The starting design is an antibody Fv set against a terminal repeat-encoded protein from an unclassified Caudoviricetes phage. All structures and outcomes described here are computed, and none comes from a binding experiment.

The target sequence is MNLIFERDDWSVDHEIIIKFKDGNFDWIDPLVSVHEDDGKLVVENERGHTYDYMLDDIEKYRIRVYSSEDIYDVEG

The starting design is VH: QVQLVQSGAEVKKPGSSVKVSCKASGGTFSEMDLSWVRQAPGQGLEWMGGIIIDLDVINYAQKFQGRVTITADESTSTAYMELSSLRSEDTAVYYCARDTPYGPGALDIWGQGTMVTVSS VL: DIQMTQSPSTLSASVGDRVTITCRASRDISKRLAWYQQKPGKAPKLLIYLASSLQSGVPSRFSGSGSGTEFTLTISSLQPDDFATYYCQQFLGFGDSTFGGGTKVEIK

The predicted pose of the binder on its target:
């Protein structure tokens, strides 16, 4: 397991946008965590839903913060 | 100081297409998220679609799905919106606008607008 | 789609008045709401993002509040420069944004 993102300031929202190699995309918020595990990108939202994406299907992704004070832009 | 400068006014016939350009300066174009918003005379604002330039992710409002195409050219720092099958109700000012980095979806920098008139 | 109901559609006020404009969302949009000011012939100007965060350069007499489905823009003491049309906007995600119908603030 390789941790990519973990929410540590619960006053701040985050999102992930995932671009797939086939041209489609997915969008998940509010984020709790993103990690890589066994060839997958594993995304968890605030409601406890988990989403598994095969890394081989992903072209790139971006994690972004909704804070007026801080902005995180993370791409894979 | 980011600026968005749009192409000039256009007069079009019904059934044709229009392509509006939006040139960015003063920032890093590839890091911008842009939206297209229109406003018919005397009417409110209407979101048409947007692009995340770095990811090349594009999405359209359902009302315009199938008629609108949004593109970007990083070599010229220019985004484009093309609306096809024009009708008289497409007469409007068309804006490009940048999503604020602090709250995606909120539009902090706007182009000057491009008037498109559709008349027979 | 999320409908945004903005009220009133027109408001008459005098300089110095406290002005309140409301937006109601057809479902819970969390804090994902912005407010804009627009003057005739000009592009809209962002005032408030994330329901209550004041955009840089906007006077402190503007404030936003609200939660879930009910949102308010307040101008604490109306100035001559504030006669304009105001719009709310929801942005609950990249591909889902709608504006309220607008509120025109006019001289009484």
């Amino acid at each position: 397991m390789n941790l990519i993102f973990e929410r540590d300031d619960w006053s701040v929202d985050h999102e992930i946008i995932i671009k797939f190699k086939d041209g489609n995309f997915d969008w998940i918020d509010p984020l709790v965590s993103v990690h890589e595990d066994d060839g997958k990108l594993v995304v968890e939202n605030e409601r406890g839903h988990t989403y598994d994406y095969m890394l081989d299907d992903i072209e790139k992704y971006r994690i972004r913060v909704y804070s007026s004070e801080d902005i995180y832009d993370v791409e894979g | 100081q980011v600026q968005l400068v749009q192409s000039g006014a256009e007069v079009k016939k019904p059934g044709s297409s229009v392509k509006v350009s939006c040139k960015a300066s003063g920032g890093t174009f590839s890091e911008m998220d842009l939206s297209w918003v229109r406003q018919a005379p005397g009417q409110g604002l209407e979101w048409m679609g947007g692009i995340i330039i770095d990811l090349d992710v594009i999405n359209y409002a359902q009302k315009f799905q199938g008629r609108v195409t949004i593109t970007a050219d990083e070599s010229t720092s220019t985004a484009y919106m093309e609306l096809s099958s024009l009708r008289s109700e497409d007469t409007a000012v068309y804006y490009c606008a940048r999503d604020t980095p602090y709250g995606p979806g909120a539009l902090d920098i706007w182009g000057q607008g491009t008037m498109v008139t559709v008349s027979s | 789609d999320i409908q945004m109901t903005q009220s009133p559609s027109t408001l008459s006020a005098s300089v110095g008045d406290r002005v309140t404009i409301t937006c109601r969302a057809s479902r819970d949009i969390s804090k994902r709401l912005a407010w804009y000011q627009q003057k005739p012939g000009k592009a809209p100007k962002l005032l408030i993002y994330l329901a209550s965060s004041l955009q840089s350069g906007v006077p402190s007499r503007f404030s936003g509040s609200g939660s879930g489905t009910e949102f308010t823009l307040t101008i604490s003491s109306l100035q001559p420069d504030d006669f304009a049309t105001y719009y709310c906007q929801q942005f609950l995600g990249f591909g889902d944004s709608t504006f309220g119908g607008g509120t025109k603030v006019e001289i009484k």

Binder residues are marked HC (heavy chain) or LC (light chain), and unmarked residues belong to the target. Numbering runs sequentially along each chain and follows no antibody scheme.

The Fv sits mainly on the target's strands. In CDR-H1, HC D33 forms salt bridges with R62 and R64. CDR-H2 lays HC I52, HC L55, HC V57 and HC N59 over a patch that includes I17, K19 and F25. In CDR-H3, HC P104 rests against R64 and Y66, while HC Y102 reaches S67 and I71. LC R32 pairs with D13 and D29 and joins LC L50 against Y66, and LC F94 meets F25. This design is the first running best.

The first variant combines HC D33E, HC L55E and LC F94L, for a large predicted loss. The model cannot place it reliably, so its contacts are unknown. The replacements lengthen the acid serving R62 and R64, put a charge where leucine lay against I17, and remove the ring beside F25. Any of these could be responsible.

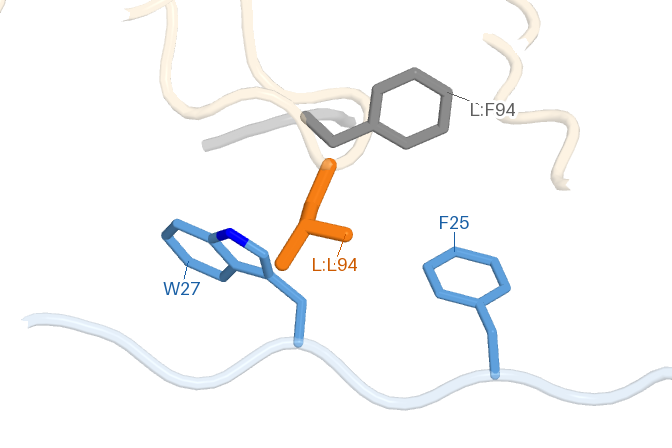
LC F94L is shown near target F25 and W27, with the variant laid onto the earlier pose, the old side chain in gray, the new one in orange and target residues in blue. Only one of the repeated predictions is pictured each time, with dashes for its possible hydrogen bonds; the text goes by what most predictions agree on, which may be fewer bonds.

With HC T100I, LC L92V and LC G95N, the design is expected to be a weaker binder. HC position 100 makes no lasting contact with either side chain. LC L92 grazes W27, whereas the shorter valine falls away and the new LC N95 leans on that ring. HC L55 also loses R62. The added contact at W27 apparently does not make up for the other changes.

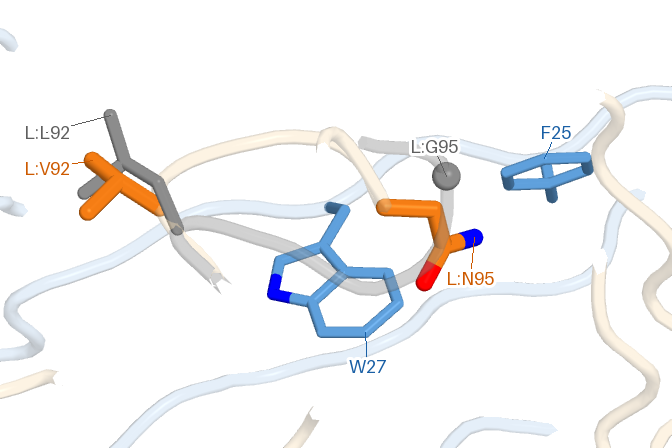
LC G95N and LC L92V are shown with target F25 and W27.

HC D33N with HC I58G is predicted to be harmful, and no dependable pose emerges. Asparagine keeps roughly the shape of aspartate but lacks the charge that attracts R62 and R64. HC I58 only brushes F25, though a glycine there could loosen the CDR-H2 backbone. Lost charge is a plausible cause, but the two effects cannot be separated.

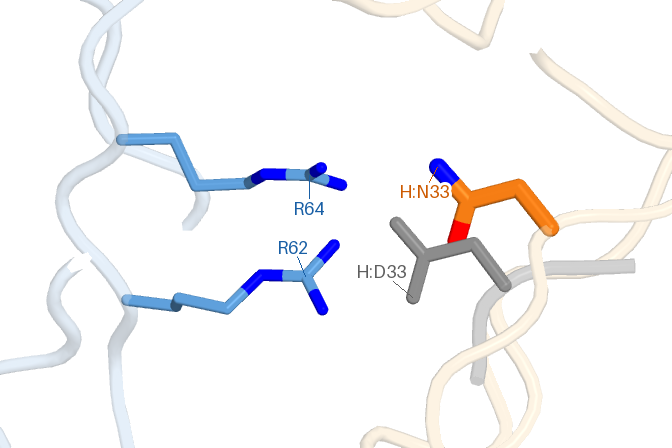
HC D33N is shown with target R62 and R64.

HC I58A with HC G103T brings a large predicted gain and becomes the running best. Alanine brushes F25 just as isoleucine did. Where HC G103 only skimmed Y66, threonine supplies a hydroxyl and hydrogen bonds to the backbone of S67. HC Y102 gains E69 and D70, and HC I52 gains R64, although HC V57 loses I17. A better-seated CDR-H3 is a reasonable explanation, but neither replacement is tested alone.

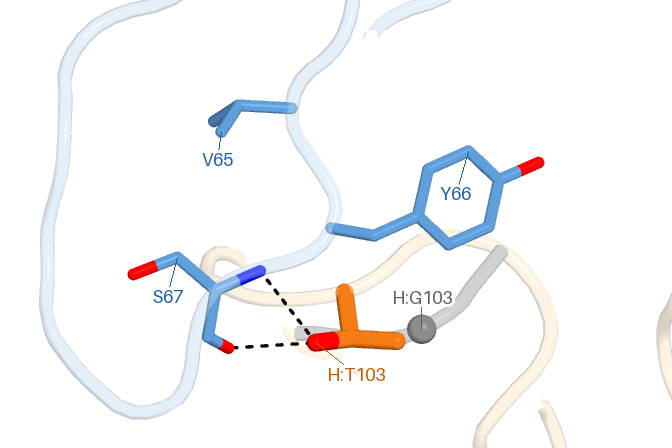
HC G103T is shown with target V65, Y66 and S67.

Next come HC Y102S and HC P104Y, which make the design far less likely to bind, by the model. HC Y102 lay along E69 and D70 with a backbone hydrogen bond to S67, and serine holds none of this. The tyrosine replacing HC P104 touches V65, Y66 and S67 but gives up R64. The pose moves, breaking the HC T103 bond to S67 and the LC R32 salt bridge to D13. The loop probably depends on its original ring, its rigid proline, or both.

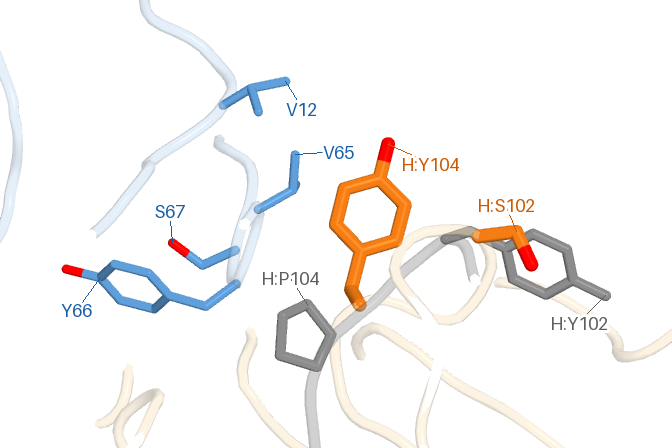
HC P104Y and HC Y102S are shown with target V12, V65, Y66 and S67, with the old binder laid onto the new pose.

LC L50F with LC F91L is predicted to destabilize the complex severely. Both original residues press against Y66, with LC L50 also reaching S67, yet both new ones merely graze Y66. On the other chain, HC D54 loses a salt bridge to R62 and HC I52 loses R64. Swapping the positions of ring and leucine keeps the surface hydrophobic but seems to spoil its fit.

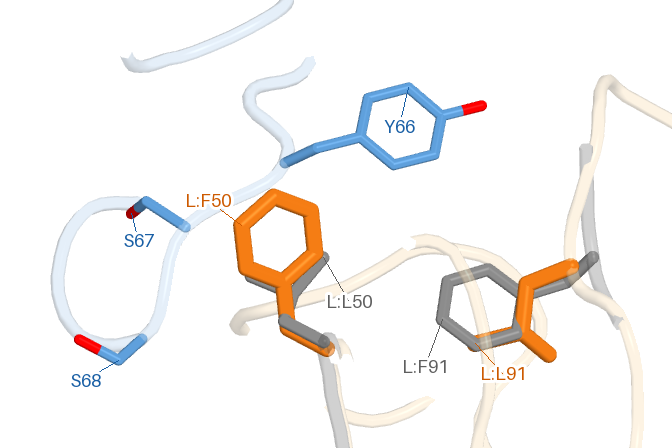
LC L50F and LC F91L are shown with target Y66, S67 and S68.

The pair HC D99E and LC F94M is predicted to be helpful and joins the running best. Glutamate preserves the salt bridge to R64 with a longer reach. Flexible methionine keeps the phenylalanine's contact with W27 and releases F25. HC I52 gains W27 and HC V57 regains I17, which may reflect a snugger CDR-H2. The HC T103 bond to S67 disappears, so the design can evidently improve without it.

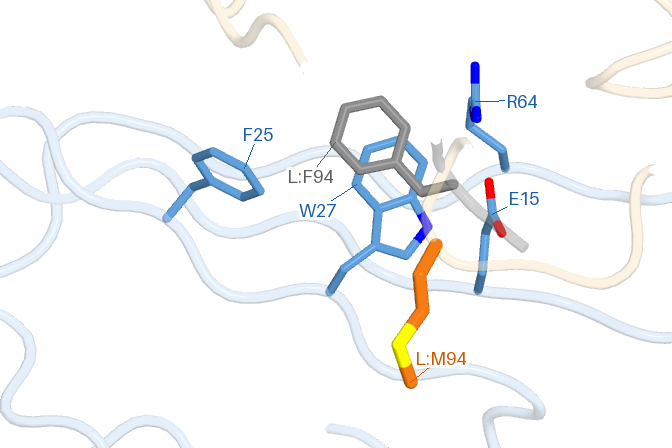
LC F94M is shown with target E15, F25, W27 and R64.

HC I52V with HC D54E is predicted to be harmless, without improving on the running best. The smaller valine keeps I17 but loses W27 and R64, while HC V57 picks up W27. Glutamate retains the salt bridge to R62 and adds a backbone hydrogen bond with K60. These gains and losses may simply cancel.

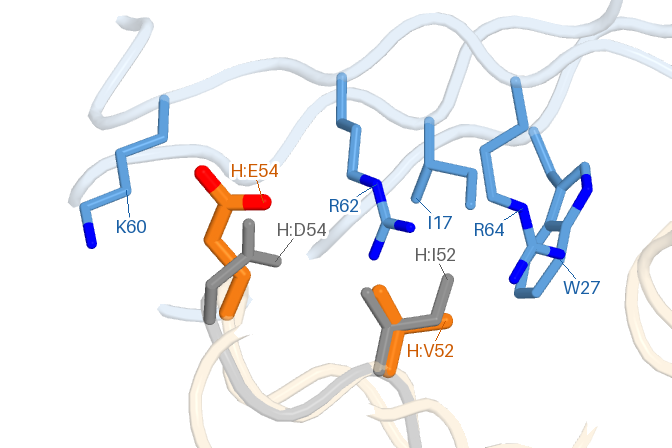
HC I52V and HC D54E are shown with target I17, W27, K60, R62 and R64.

A variant carrying HC D33S and HC V57A is less likely to bind, by the model. Serine offers a hydrogen bond to R64 in place of salt bridges to both arginines. Alanine still touches F25 but is too short for I17 and K19. Hydrogen bonds gained from LC S30 to D13 and from LC Y49 to the S68 backbone appear not to repay the lost charge and hydrophobic cover.

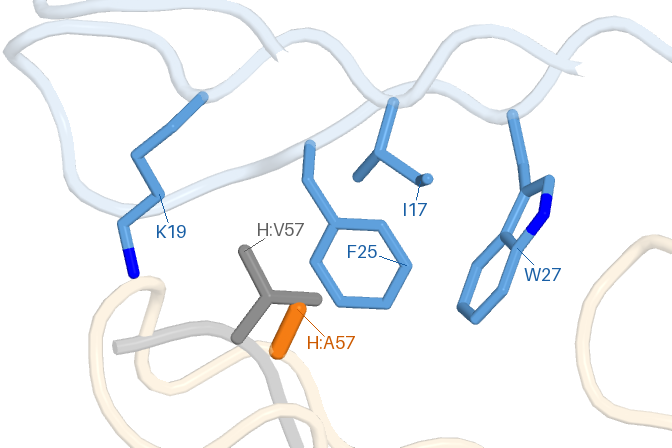
HC V57A is shown with target I17, K19, F25 and W27.

HC D54E with LC F91Q leaves predicted binding about level, so the running best stands. This time the glutamate loses R62 and lies near E75, a like charge, which suggests that its salt bridge is unreliable. Glutamine only skims Y66, while LC L50 gains S68 and LC L92 gains W27. Since the ring at LC 91 can go at little apparent cost, LC L50F becomes the likelier culprit in the earlier swap, though leucine and glutamine need not behave alike.

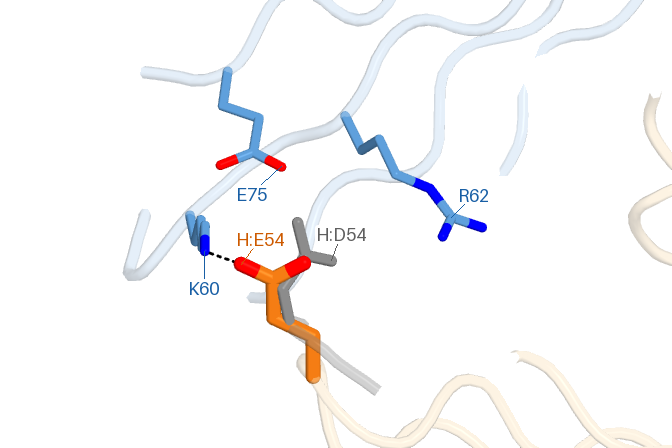
HC D54E is shown with target K60, R62 and E75.

For HC E31D with HC I52V, the model finds no real change. Either acid at HC 31 is at the very edge of R62. Valine again keeps only I17, and HC V57 again takes up W27. That cover from a neighbor may help the site tolerate a smaller side chain.

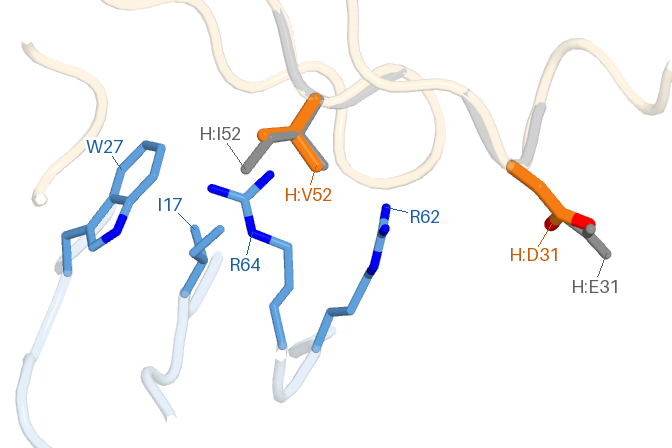
HC I52V and HC E31D are shown with target I17, W27, R62 and R64.

HC I52E with HC L55V is expected to be a much weaker binder. The glutamate keeps I17 and W27 and even forms a salt bridge with R62, but it puts a charge against nonpolar side chains, where shedding water is costly. Valine at HC 55 keeps I17 and Y61 while losing K60, R62 and the backbone hydrogen bond to K19. Either change could outweigh the new salt bridge.

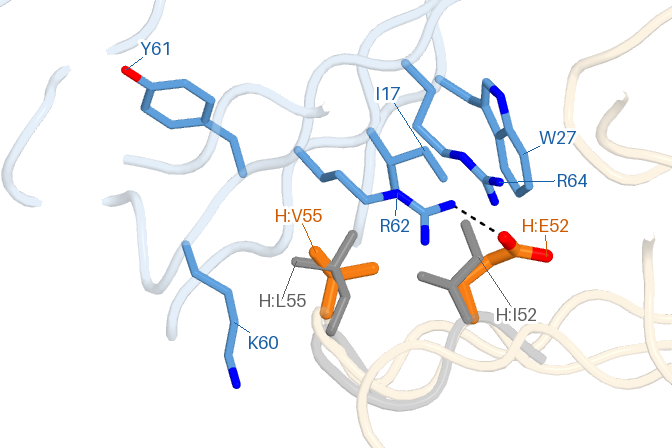
HC L55V and HC I52E are shown with target I17, W27, K60, Y61, R62 and R64.

Combining HC I52V and LC F91Q is predicted to be neutral. Valine now only grazes I17 and R62, and glutamine has little hold on Y66. Meanwhile LC L50 gains S68, LC L92 gains W27, and the LC G93 backbone hydrogen bonds to Y66. The light chain may be making up for the looser heavy chain.

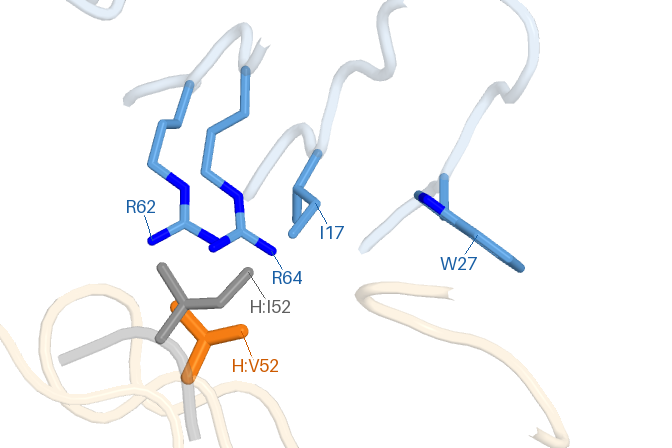
HC I52V is shown with target I17, W27, R62 and R64.

Together, HC T100H, LC F91Q and LC G95S are predicted to stabilize the complex, and all are carried into the running best. Neither HC H100 nor LC S95 holds on to the target, and LC Q91 again trades firm contact with Y66 for a light touch. The direct contacts therefore do not explain the gain. HC V57 and HC N59 both gain W27, so an indirect effect on loop shape is possible.

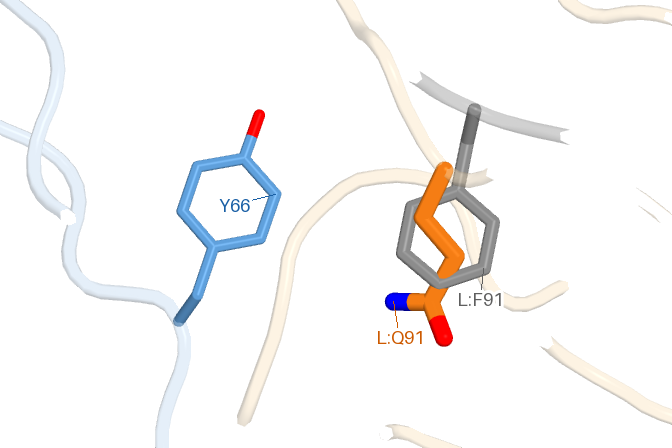
LC F91Q is shown with target Y66.

HC E99D with LC M94V gives a large predicted loss, and the model finds no trustworthy pose. The glutamate had paired with R64 and the methionine had lain against W27. Aspartate at HC 99 made the same salt bridge in earlier designs, so suspicion falls more on the short, branched valine, although this variant does not isolate it.

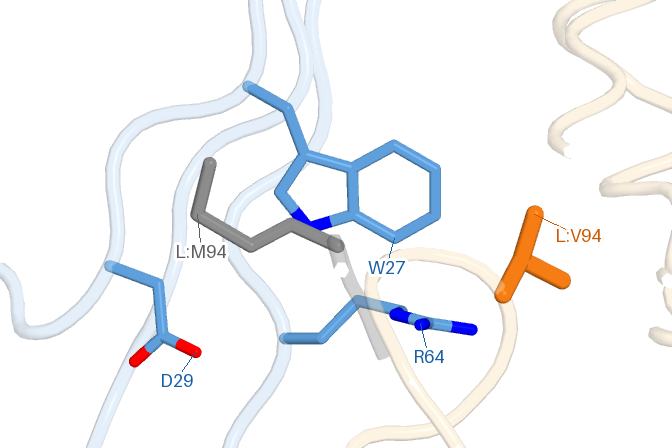
LC M94V is shown near target W27, D29 and R64, with the variant laid onto the earlier pose.

LC Y49T with LC M94Q is predicted to be harmless but no better, and is not kept. The framework residue LC Y49 touched S68 and hydrogen bonded to its backbone, and threonine loses both interactions. Glutamine, similar in length to methionine, still lies against W27. This suggests that reach matters more than strict hydrophobicity at LC 94.

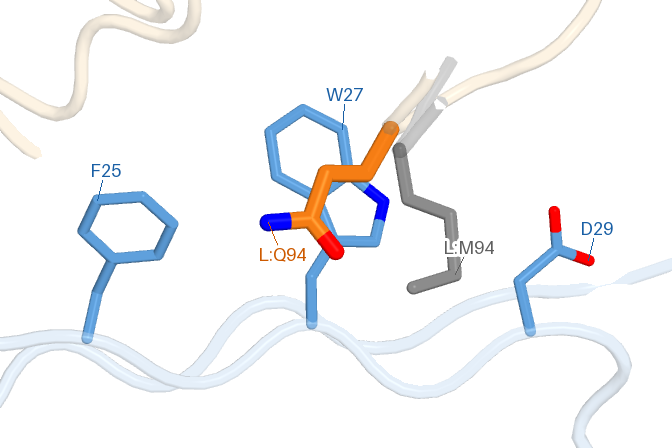
LC M94Q is shown with target F25, W27 and D29.

The best design overall carries HC I58A, HC D99E, HC T100H and HC G103T, with LC F91Q, LC F94M and LC G95S. It is expected to be a much stronger binder than the start, and its interface is modelled with confidence.

Its sequence is VH: QVQLVQSGAEVKKPGSSVKVSCKASGGTFSEMDLSWVRQAPGQGLEWMGGIIIDLDVANYAQKFQGRVTITADESTSTAYMELSSLRSEDTAVYYCAREHPYTPGALDIWGQGTMVTVSS VL: DIQMTQSPSTLSASVGDRVTITCRASRDISKRLAWYQQKPGKAPKLLIYLASSLQSGVPSRFSGSGSGTEFTLTISSLQPDDFATYYCQQQLGMSDSTFGGGTKVEIK

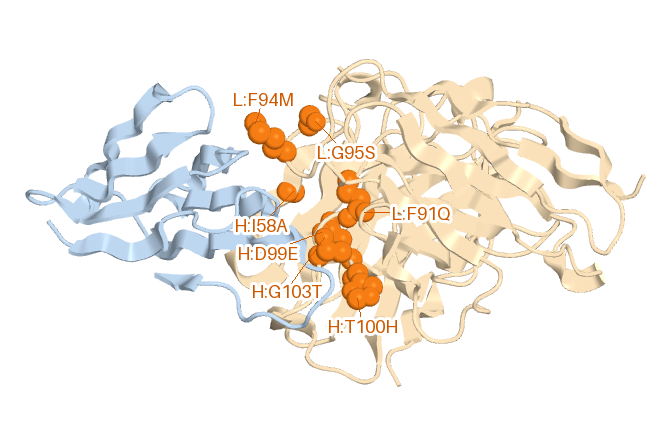
The whole final complex is shown with the target in pale blue, the binder in pale orange and the side chains that differ from the start as orange spheres.

For this target, the predictions favor acids facing R62 and R64, above all aspartate at HC 33, supported by glutamate at HC 99. Opposite D13, E15 and D29, the best design keeps the positive charge of LC R32, which no variant tests. Over I17, K19, F25 and W27, the predictions favor aliphatic side chains: isoleucine or valine at HC 52, leucine at HC 55 and valine at HC 57. W27 also suits a long, flexible residue at LC 94, either methionine or glutamine. Along Y66 through D70, the favored set is HC Y102, HC T103, HC P104 and LC L50, while HC 31, HC 54, LC 49 and LC 91 accept some change.

Because replacements come in groups, the cautions are inferences. The predictions argue against replacing HC D33, putting acids at HC 52 or HC 55, shrinking HC V57, using leucine or valine at LC 94, enlarging LC L50, or disturbing the tyrosine and proline of CDR-H3.